The starting design was a 73-residue minibinder set against a bacterial Cas6b C-terminal domain-containing protein.

Target sequence: MHNYSSYDIVPMLNGKYRDRYLYPRVQVKVLNENIFIIGIGNGADAVLRLIDNIKSLDFGNITFEILDKKVDEDENVFQYREKPFNYQFITSWAALNKNTWKAFNRMEAENKINYLNKLLEKNLAFISNELKLTTPNKLLSMIKVASIDPASIDNKWGAFDGMFKTNFNLPSFIGLGNGITRGYGTLFNEQTCQIFNKDDLGLQDLNEKTCFKSELDEIHSDDFDKLNARKNKKNHGLKRKKIKRSKSVSNNSNNKNKDSEPNFNTEIYHQKQHKV

Starting sequence: SIKVELEVTEEDLKNEEGQVKEVMQYLKKVFGFSEKELDQIKAVLRKAMTDVDFDPNPGRVATFGIKVKDKDN

Structure prediction before any mutation:
């Protein structure tokens, strides 16, 4: 018998507000005529089990004709390389939350693009920390956006259209920034995507004459942990965590950083919700 | 163009159950899963999205993609 009820009771009895954003290990993307389900880590197992169930299911109630299906598994992503990869945001990158939008508005226009590149670096470091990757020798990054004036999403997020480079190998169709499970910030890796190409997704190059381009930034291993979303209290076993519900943070694996969490305070995921 | 409307509120999205609910609505509306099929998937999905500290291969990726055509055309 499935012990579903006892498992549910433990989370509901805890009932605690989550103040830590988790990187979603299962993501669904609806991109015009292309639909993707991406699983990461244990989420990969969930996706593979879902696909096995799909093969045995009758899709009789869907309003779509399925023209093509593809399954891909990869254990060689989420690695750093010497040379950067080129990425494009298929959907707008919800880079700014309440706090970072306030900081962004106070900046002189010439500093805004480099600030966006800092946010990108923090988004990348967040993924690296969530997956417990070894600190790289260096992180390279550069971002270009069509406009430095953010599009408003629900009056809470500021979003940008653009592309970026980084030596961090990421799979296509995962998201960065806020609203990942809602499809914002979805990536296309121009060098490694085998399923579709740029034209199949309707992606267009930025106008080089009018776009805003950051400098190429290089963050060395000594400074990488300063990008980490974790609070700086972890290295002094006494103040290790502002993160509620965090479990494995009791080991001080390295770093003292006092970083504010750039995408860390996403209020959209903080509501305490009783599942009854 | 394919459009998917979700019935997930802003309050729902503030916790991991809301994230699970959002994915489940995609699965229902895009793939037409029955409630019985969704119940089978829900427990696996919730565990994968919430139990991140017990993941033996956290960098592994599986991608399922489909290309579709609207039957009305």
């Amino acid at each position: 018998m499935h012990n579903y009820s006892s498992y549910d009771i433990v989370p509901m009895l805890n009932g605690k507000y989550r103040d830590r954003y988790l990187y979603p290990r299962v993501q669904v993307k609806v991109l015009n005529e292309n639909i993707f389900i991406i699983g990461i880590g244990n989420g990969a197992d969930a996706v593979l089990r879902l696909i096995d169930n799909i093969k045995s299911l009758d899709f009789g109630n869907i309003t779509f004709e399925i023209l093509d299906k593809k399954v891909d598994e990869d254990e060689n992503v989420f690695q750093y390389r010497e040379k950067p990869f080129n990425y494009q945001f298929i959907t707008s990158w919800a880079a700014l939350n309440k706090n970072t939008w306030k900081a962004f508005n106070r900046m002189e226009a010439e500093n805004k693009i480099n600030y966006l590149n800092k946010l990108l670096e923090k988004n990348l470091a967040f993924i690296s920390n969530e997956l417990k990757l070894t600190t790289p020798n260096k992180l390279l990054s550069m971002i270009k956006v069509a406009s430095i004036d953010p599009a408003s999403i629900d009056n809470k997020w500021g979003a940008f259209d653009g592309m970026f480079k980084t030596n961090f190998n990421l799979p296509s169709f995962i998201g960065l920034g806020n609203g990942i499970t809602r499809g914002y910030g979805t990536l296309f890796n121009e060098q490694t995507c085998q399923i579709f190409n740029k034209d199949d997704l309707g992606l267009q190059d930025l106008n080089e004459k009018t776009c805003f381009k950051s400098e190429l930034d290089e963050i060395h291993s000594d400074d990488f942990d300063k990008l980490n979303a974790r609070k700086n209290k972890k290295n002094h076993g006494l103040k290790r965590k502002k993160i509620k519900r965090s479990k494995s943070v009791s080991n001080n694996s390295n770093n003292k950083n006092k970083d504010s969490e750039p995408n860390f305070n996403t209020e959209i995921y903080h509501q305490k919700q009783h599942k009854v | 163009s394919i459009k998917v409307e979700l019935e997930v509120t802003e309050e729902d999205l503030k916790n991991e159950e809301g994230q699970v609910k959002e994915v489940m609505q995609y699965l229902k509306k895009v793939f037409g899963f029955s409630e019985k099929e969704l119940d089978q998937i829900k427990a696996v999905l919730r565990k994968a999205m919430t139990d991140v500290d017990f993941d033996p291969n956290p960098g592994r990726v599986a991608t399922f993609g489909i290309k579709v055509k609207d039957k009305d055309n």

The binder's strand, V61 to K69, ran between two target strands, making backbone hydrogen bonds to both. Its second and third helices and their connecting loop covered a hydrophobic surface that included target V26, V28, I35, L50 and I54. All structures and changes in binding were computed, and none came from experiment. Each candidate was made from the incumbent, the best design up to that point, and compared with it.

F64→H, in the binder's strand, was predicted to bind worse than the start and was dropped. Phenylalanine had rested against target I37, I51, I54 and V71. Histidine kept the backbone bond to target I37, but its ring met V47 and I51, and the binder moved. A smaller, polar ring probably suited this aliphatic pocket less well.

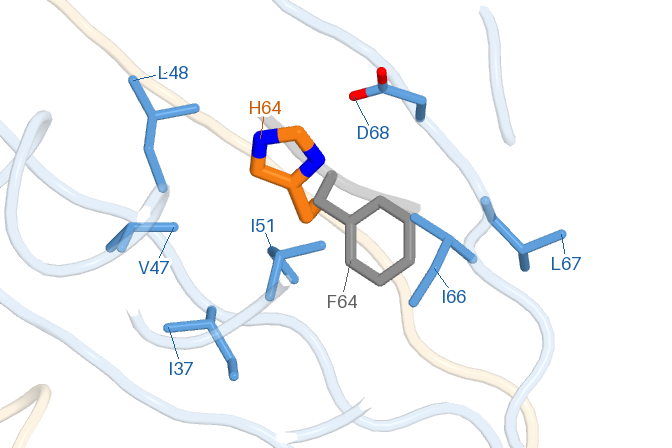
Binder F64→H, with the old side chain in gray, the new in orange, and target residues including I37, V47 and I51 in blue. Here and below, any dashes link polar atoms that lie close in one sampled model; only those that persist from model to model count as bonds in the text.

With L45→A, in the third helix, predicted binding was far weaker, and the start remained the incumbent. Leucine had contacted target V26. The mutant could not be placed reliably, so its contacts were unknown, but a methyl group may have been too short to anchor the helix there.

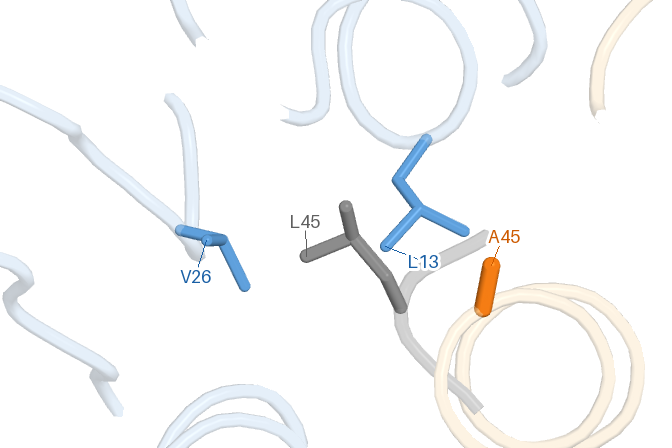
Binder L45→A with target L13 and V26.

R60→K + F64→L, in the strand's approach loop and the strand itself, decreased predicted affinity and was rejected. Lysine preserved arginine's salt bridge to target D45 but not the one to E73. In a shifted pose, leucine touched target I37, I51 and K69 but no longer reached I54 or V71. Either mutation, or both, could have been responsible.

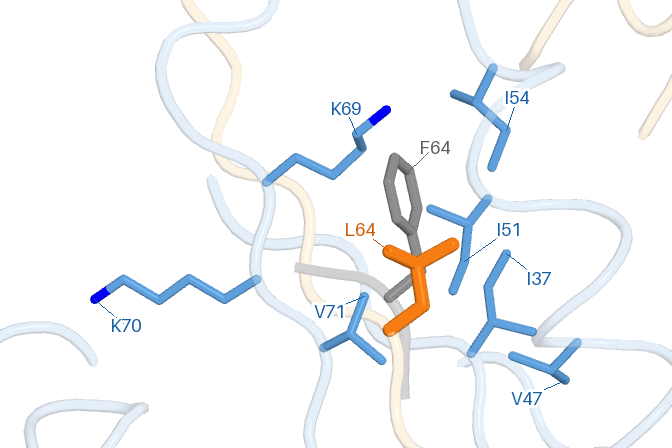
Binder F64→L among target I37, I51, I54, K69 and V71.

D70→S, at the end of the strand, left predicted binding about the same and was not kept. Both side chains only grazed target T63 and F64, suggesting that the charge mattered little here.

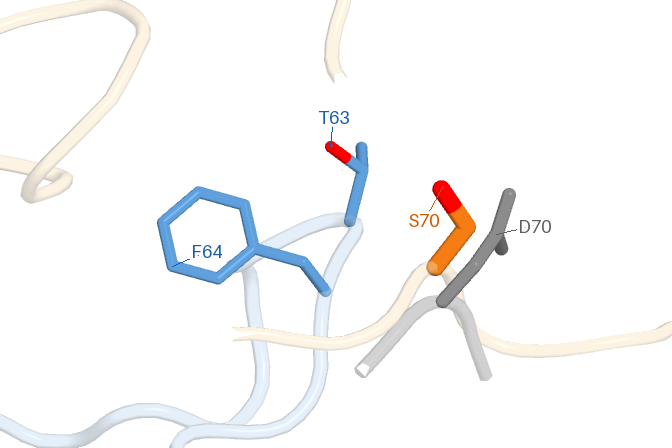
Binder D70→S beside target T63 and F64.

The third-helix candidate K47→I was predicted to bind much worse and was discarded. Lysine had lacked a consistent partner, whereas isoleucine met target Y4. However, the binder changed position, separating its F33 from target L50 and its A48 from target N42. The added hydrophobic contact apparently did not repay that disturbance.

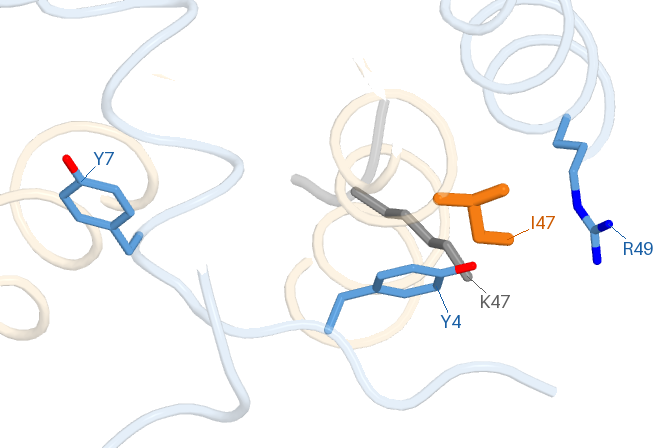
Binder K47→I with target Y4, Y7 and R49.

E37→Q, in the same helix, increased predicted affinity and became the incumbent. Glutamate had lain against target L57, which glutamine only brushed once the binder had resettled. Removing a charge beside a hydrophobic surface may have helped, though the contacts alone did not explain the gain.

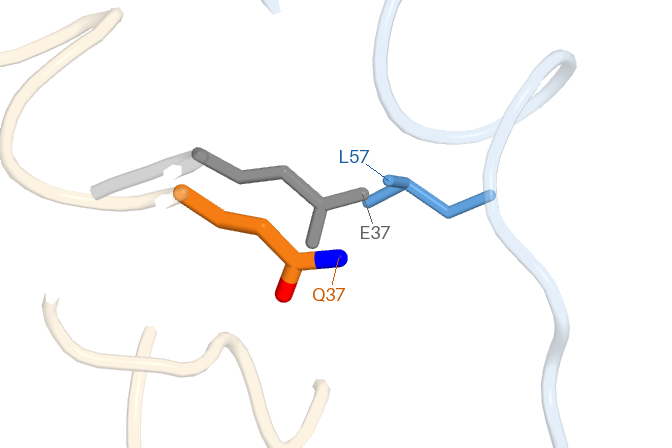
Binder E37→Q beside target L57.

On that background, Q19→M in the second helix made predicted binding far weaker and was set aside. Glutamine had hydrogen-bonded to the backbone of target L22; methionine, lacking the amide, merely skimmed target R18. The pose changed, and binder M49 and F64 lost their packing with target P24 and I37, respectively. The hydrogen bond probably helped position the helix.

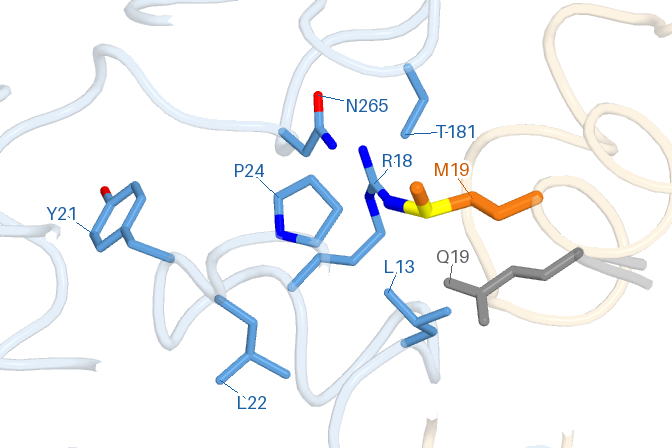
Binder Q19→M with target R18, L22, P24 and T181.

I2→R + K29→L, near the N-terminus and in the second helix, was predicted to bind worse, so the incumbent stood. Neither original residue had a stable target contact in the incumbent. Arginine came just within reach of target T63 and F64, and leucine found no partner. The binder shifted and lost the salt bridge from its E22 to target R182, among other contacts. The effect could not be assigned to either mutation.

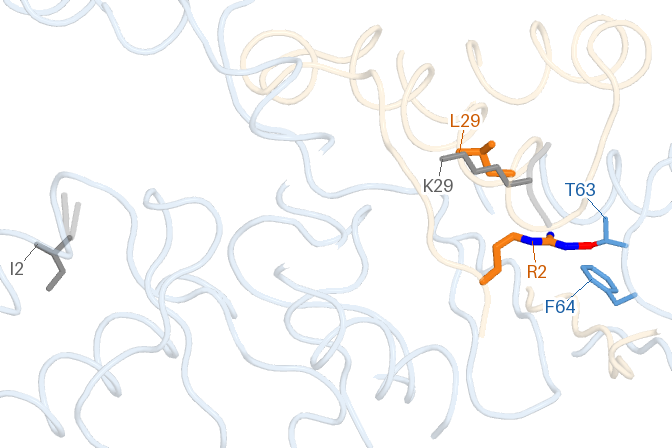
Binder I2→R + K29→L with target T63 and F64, the old binder superposed on the new pose.

F31→L, in the loop after the second helix, left predicted affinity essentially unchanged and was not adopted. Phenylalanine had contacted target I37 and I54, while leucine contacted I35, I37 and F59. This patch seemed to accept either hydrophobic shape.

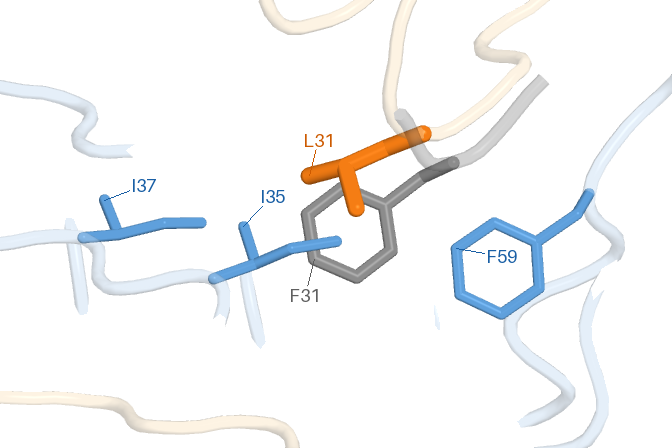
Binder F31→L with target I35, I37 and F59, the old binder overlaid on the new pose.

E16→A, at the start of the second helix, was predicted to bind better and joined E37→Q in the incumbent. Glutamate had formed a salt bridge with target R20. Alanine gave that up, stayed against target L22 and made backbone hydrogen bonds to R18 and R20. Binder D53 also gained a hydrogen bond to target Y17. The small side chain plausibly let the two backbones draw together.

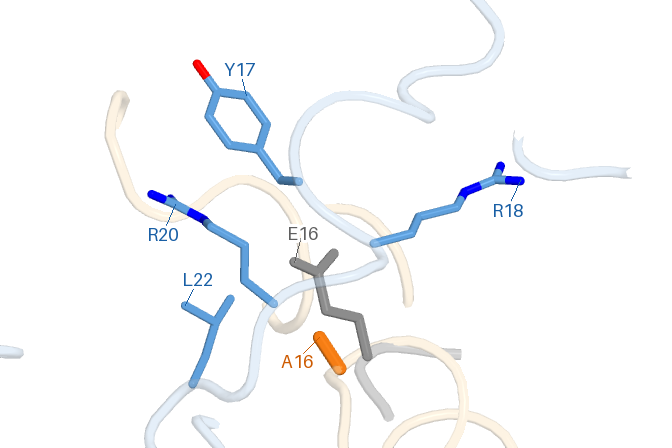
Binder E16→A with target Y17, R18, R20 and L22, the old binder superposed on the new pose.

D55→Y, in the loop after the third helix, sharply decreased predicted affinity and was rejected. Aspartate had nestled against target G41 and N42, hydrogen-bonding to the latter's backbone. Tyrosine hardly reached N42, and the binder moved, losing contacts near its N-terminus. The bulky ring probably could not replace a short hydrogen-bond acceptor at the start of a target helix.

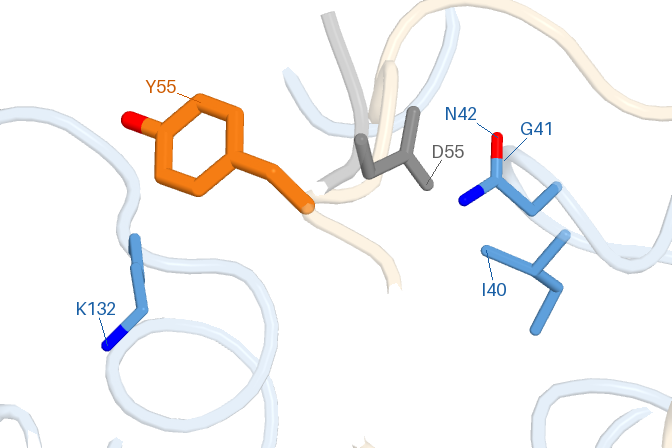
Binder D55→Y with target I40, G41, N42 and K132.

With K14→A, in the first helix, predicted binding was weaker, and lysine was retained. It had only fringed target R20 and Y21, whereas alanine sat against Y17. But binder N15 lost contact with target D19 and R20, and binder A16 lost its backbone bond to R20. The cost seemed to come through these neighbours.

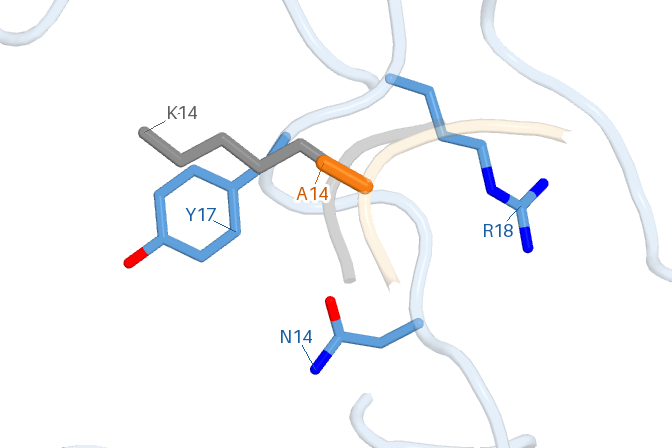
Binder K14→A with target N14, Y17 and R18, the old binder overlaid on the new pose.

V30→L + G32→P, at the end of the second helix and in the following loop, gave stronger predicted binding, and both mutations were carried forward. Leucine kept valine's contact with target I35 and added target V30. Proline met target L57 and I62, where glycine had made no lasting contact. Both extended the hydrophobic coverage, and proline may have stiffened the loop, but their contributions were not separated.

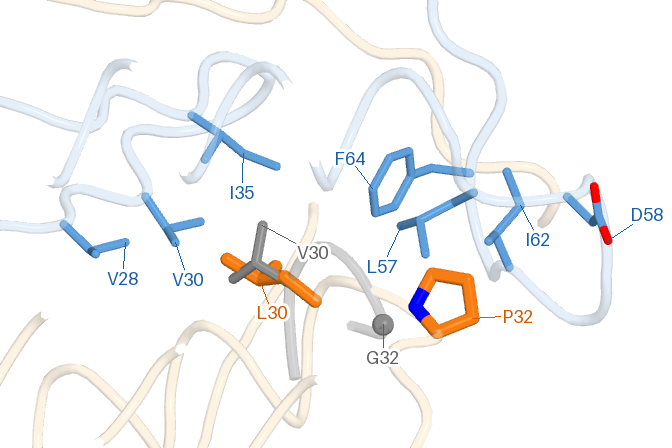
Binder V30→L + G32→P with target V30, I35, L57 and I62.

E22→I, in the second helix, increased predicted affinity and entered the incumbent. Glutamate had made a hydrogen bond to target T181 and a salt bridge to R182. Isoleucine simply leaned on T181, while binder V8 picked up target R182 and binder K67 paired with target D200. Those new contacts, or a lower cost of shedding water, may have outweighed the lost polar bonds.

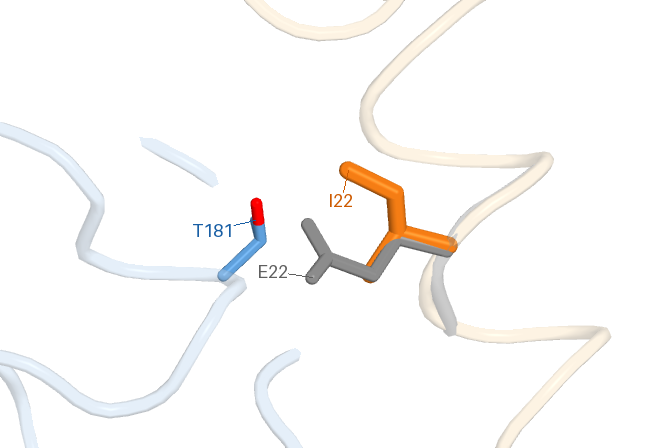
Binder E22→I beside target T181, the old binder superposed on the new pose.

V4→S + V68→A, in the N-terminal loop and the strand, was predicted to bind worse and was dropped. Serine lost a marginal contact with target V30. Alanine preserved the backbone bond to target E33 and contact with target F64, but lost valine's packing against target E33 and I66. Reduced strand packing was a plausible cause, although neither mutation was tried alone.

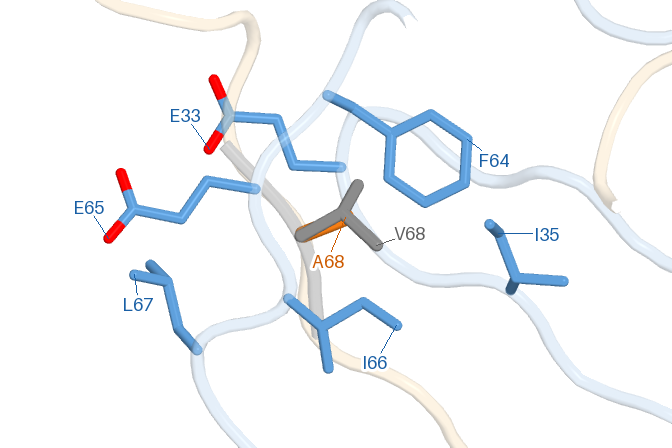
Binder V68→A with target E33, I35, F64 and I66.

The best design overall carried E16→A + E22→I + V30→L + G32→P + E37→Q. It was predicted to bind far better than the start, and its interface was modelled with confidence.

Final sequence: SIKVELEVTEEDLKNAEGQVKIVMQYLKKLFPFSEKQLDQIKAVLRKAMTDVDFDPNPGRVATFGIKVKDKDN

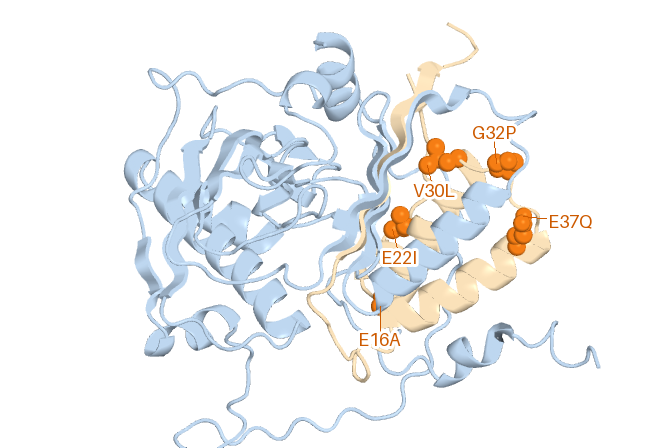
The final complex, with the target in pale blue, the binder in pale orange and side chains that differ from the start as orange spheres.

Against this target, the predictions favored a binder strand paired through its backbone from V61 to K69, with a large hydrophobic side chain at 64 and possibly valine's bulk at 68. Alongside it they favored a nonpolar face: leucine at 45, phenylalanine or leucine at 31, and L30 together with P32. Uncharged residues were preferred to glutamate at binder 16 (small), 22 (hydrophobic) and 37 (an amide), even where a salt bridge was lost. Binder Q19 and D55, whose side chains bonded to the target backbone, were best kept, as were K14 and K47. The changes to avoid were shrinking the hydrophobic anchors, replacing those backbone-binding side chains with hydrophobic ones, and treating a lysine with little target contact as expendable.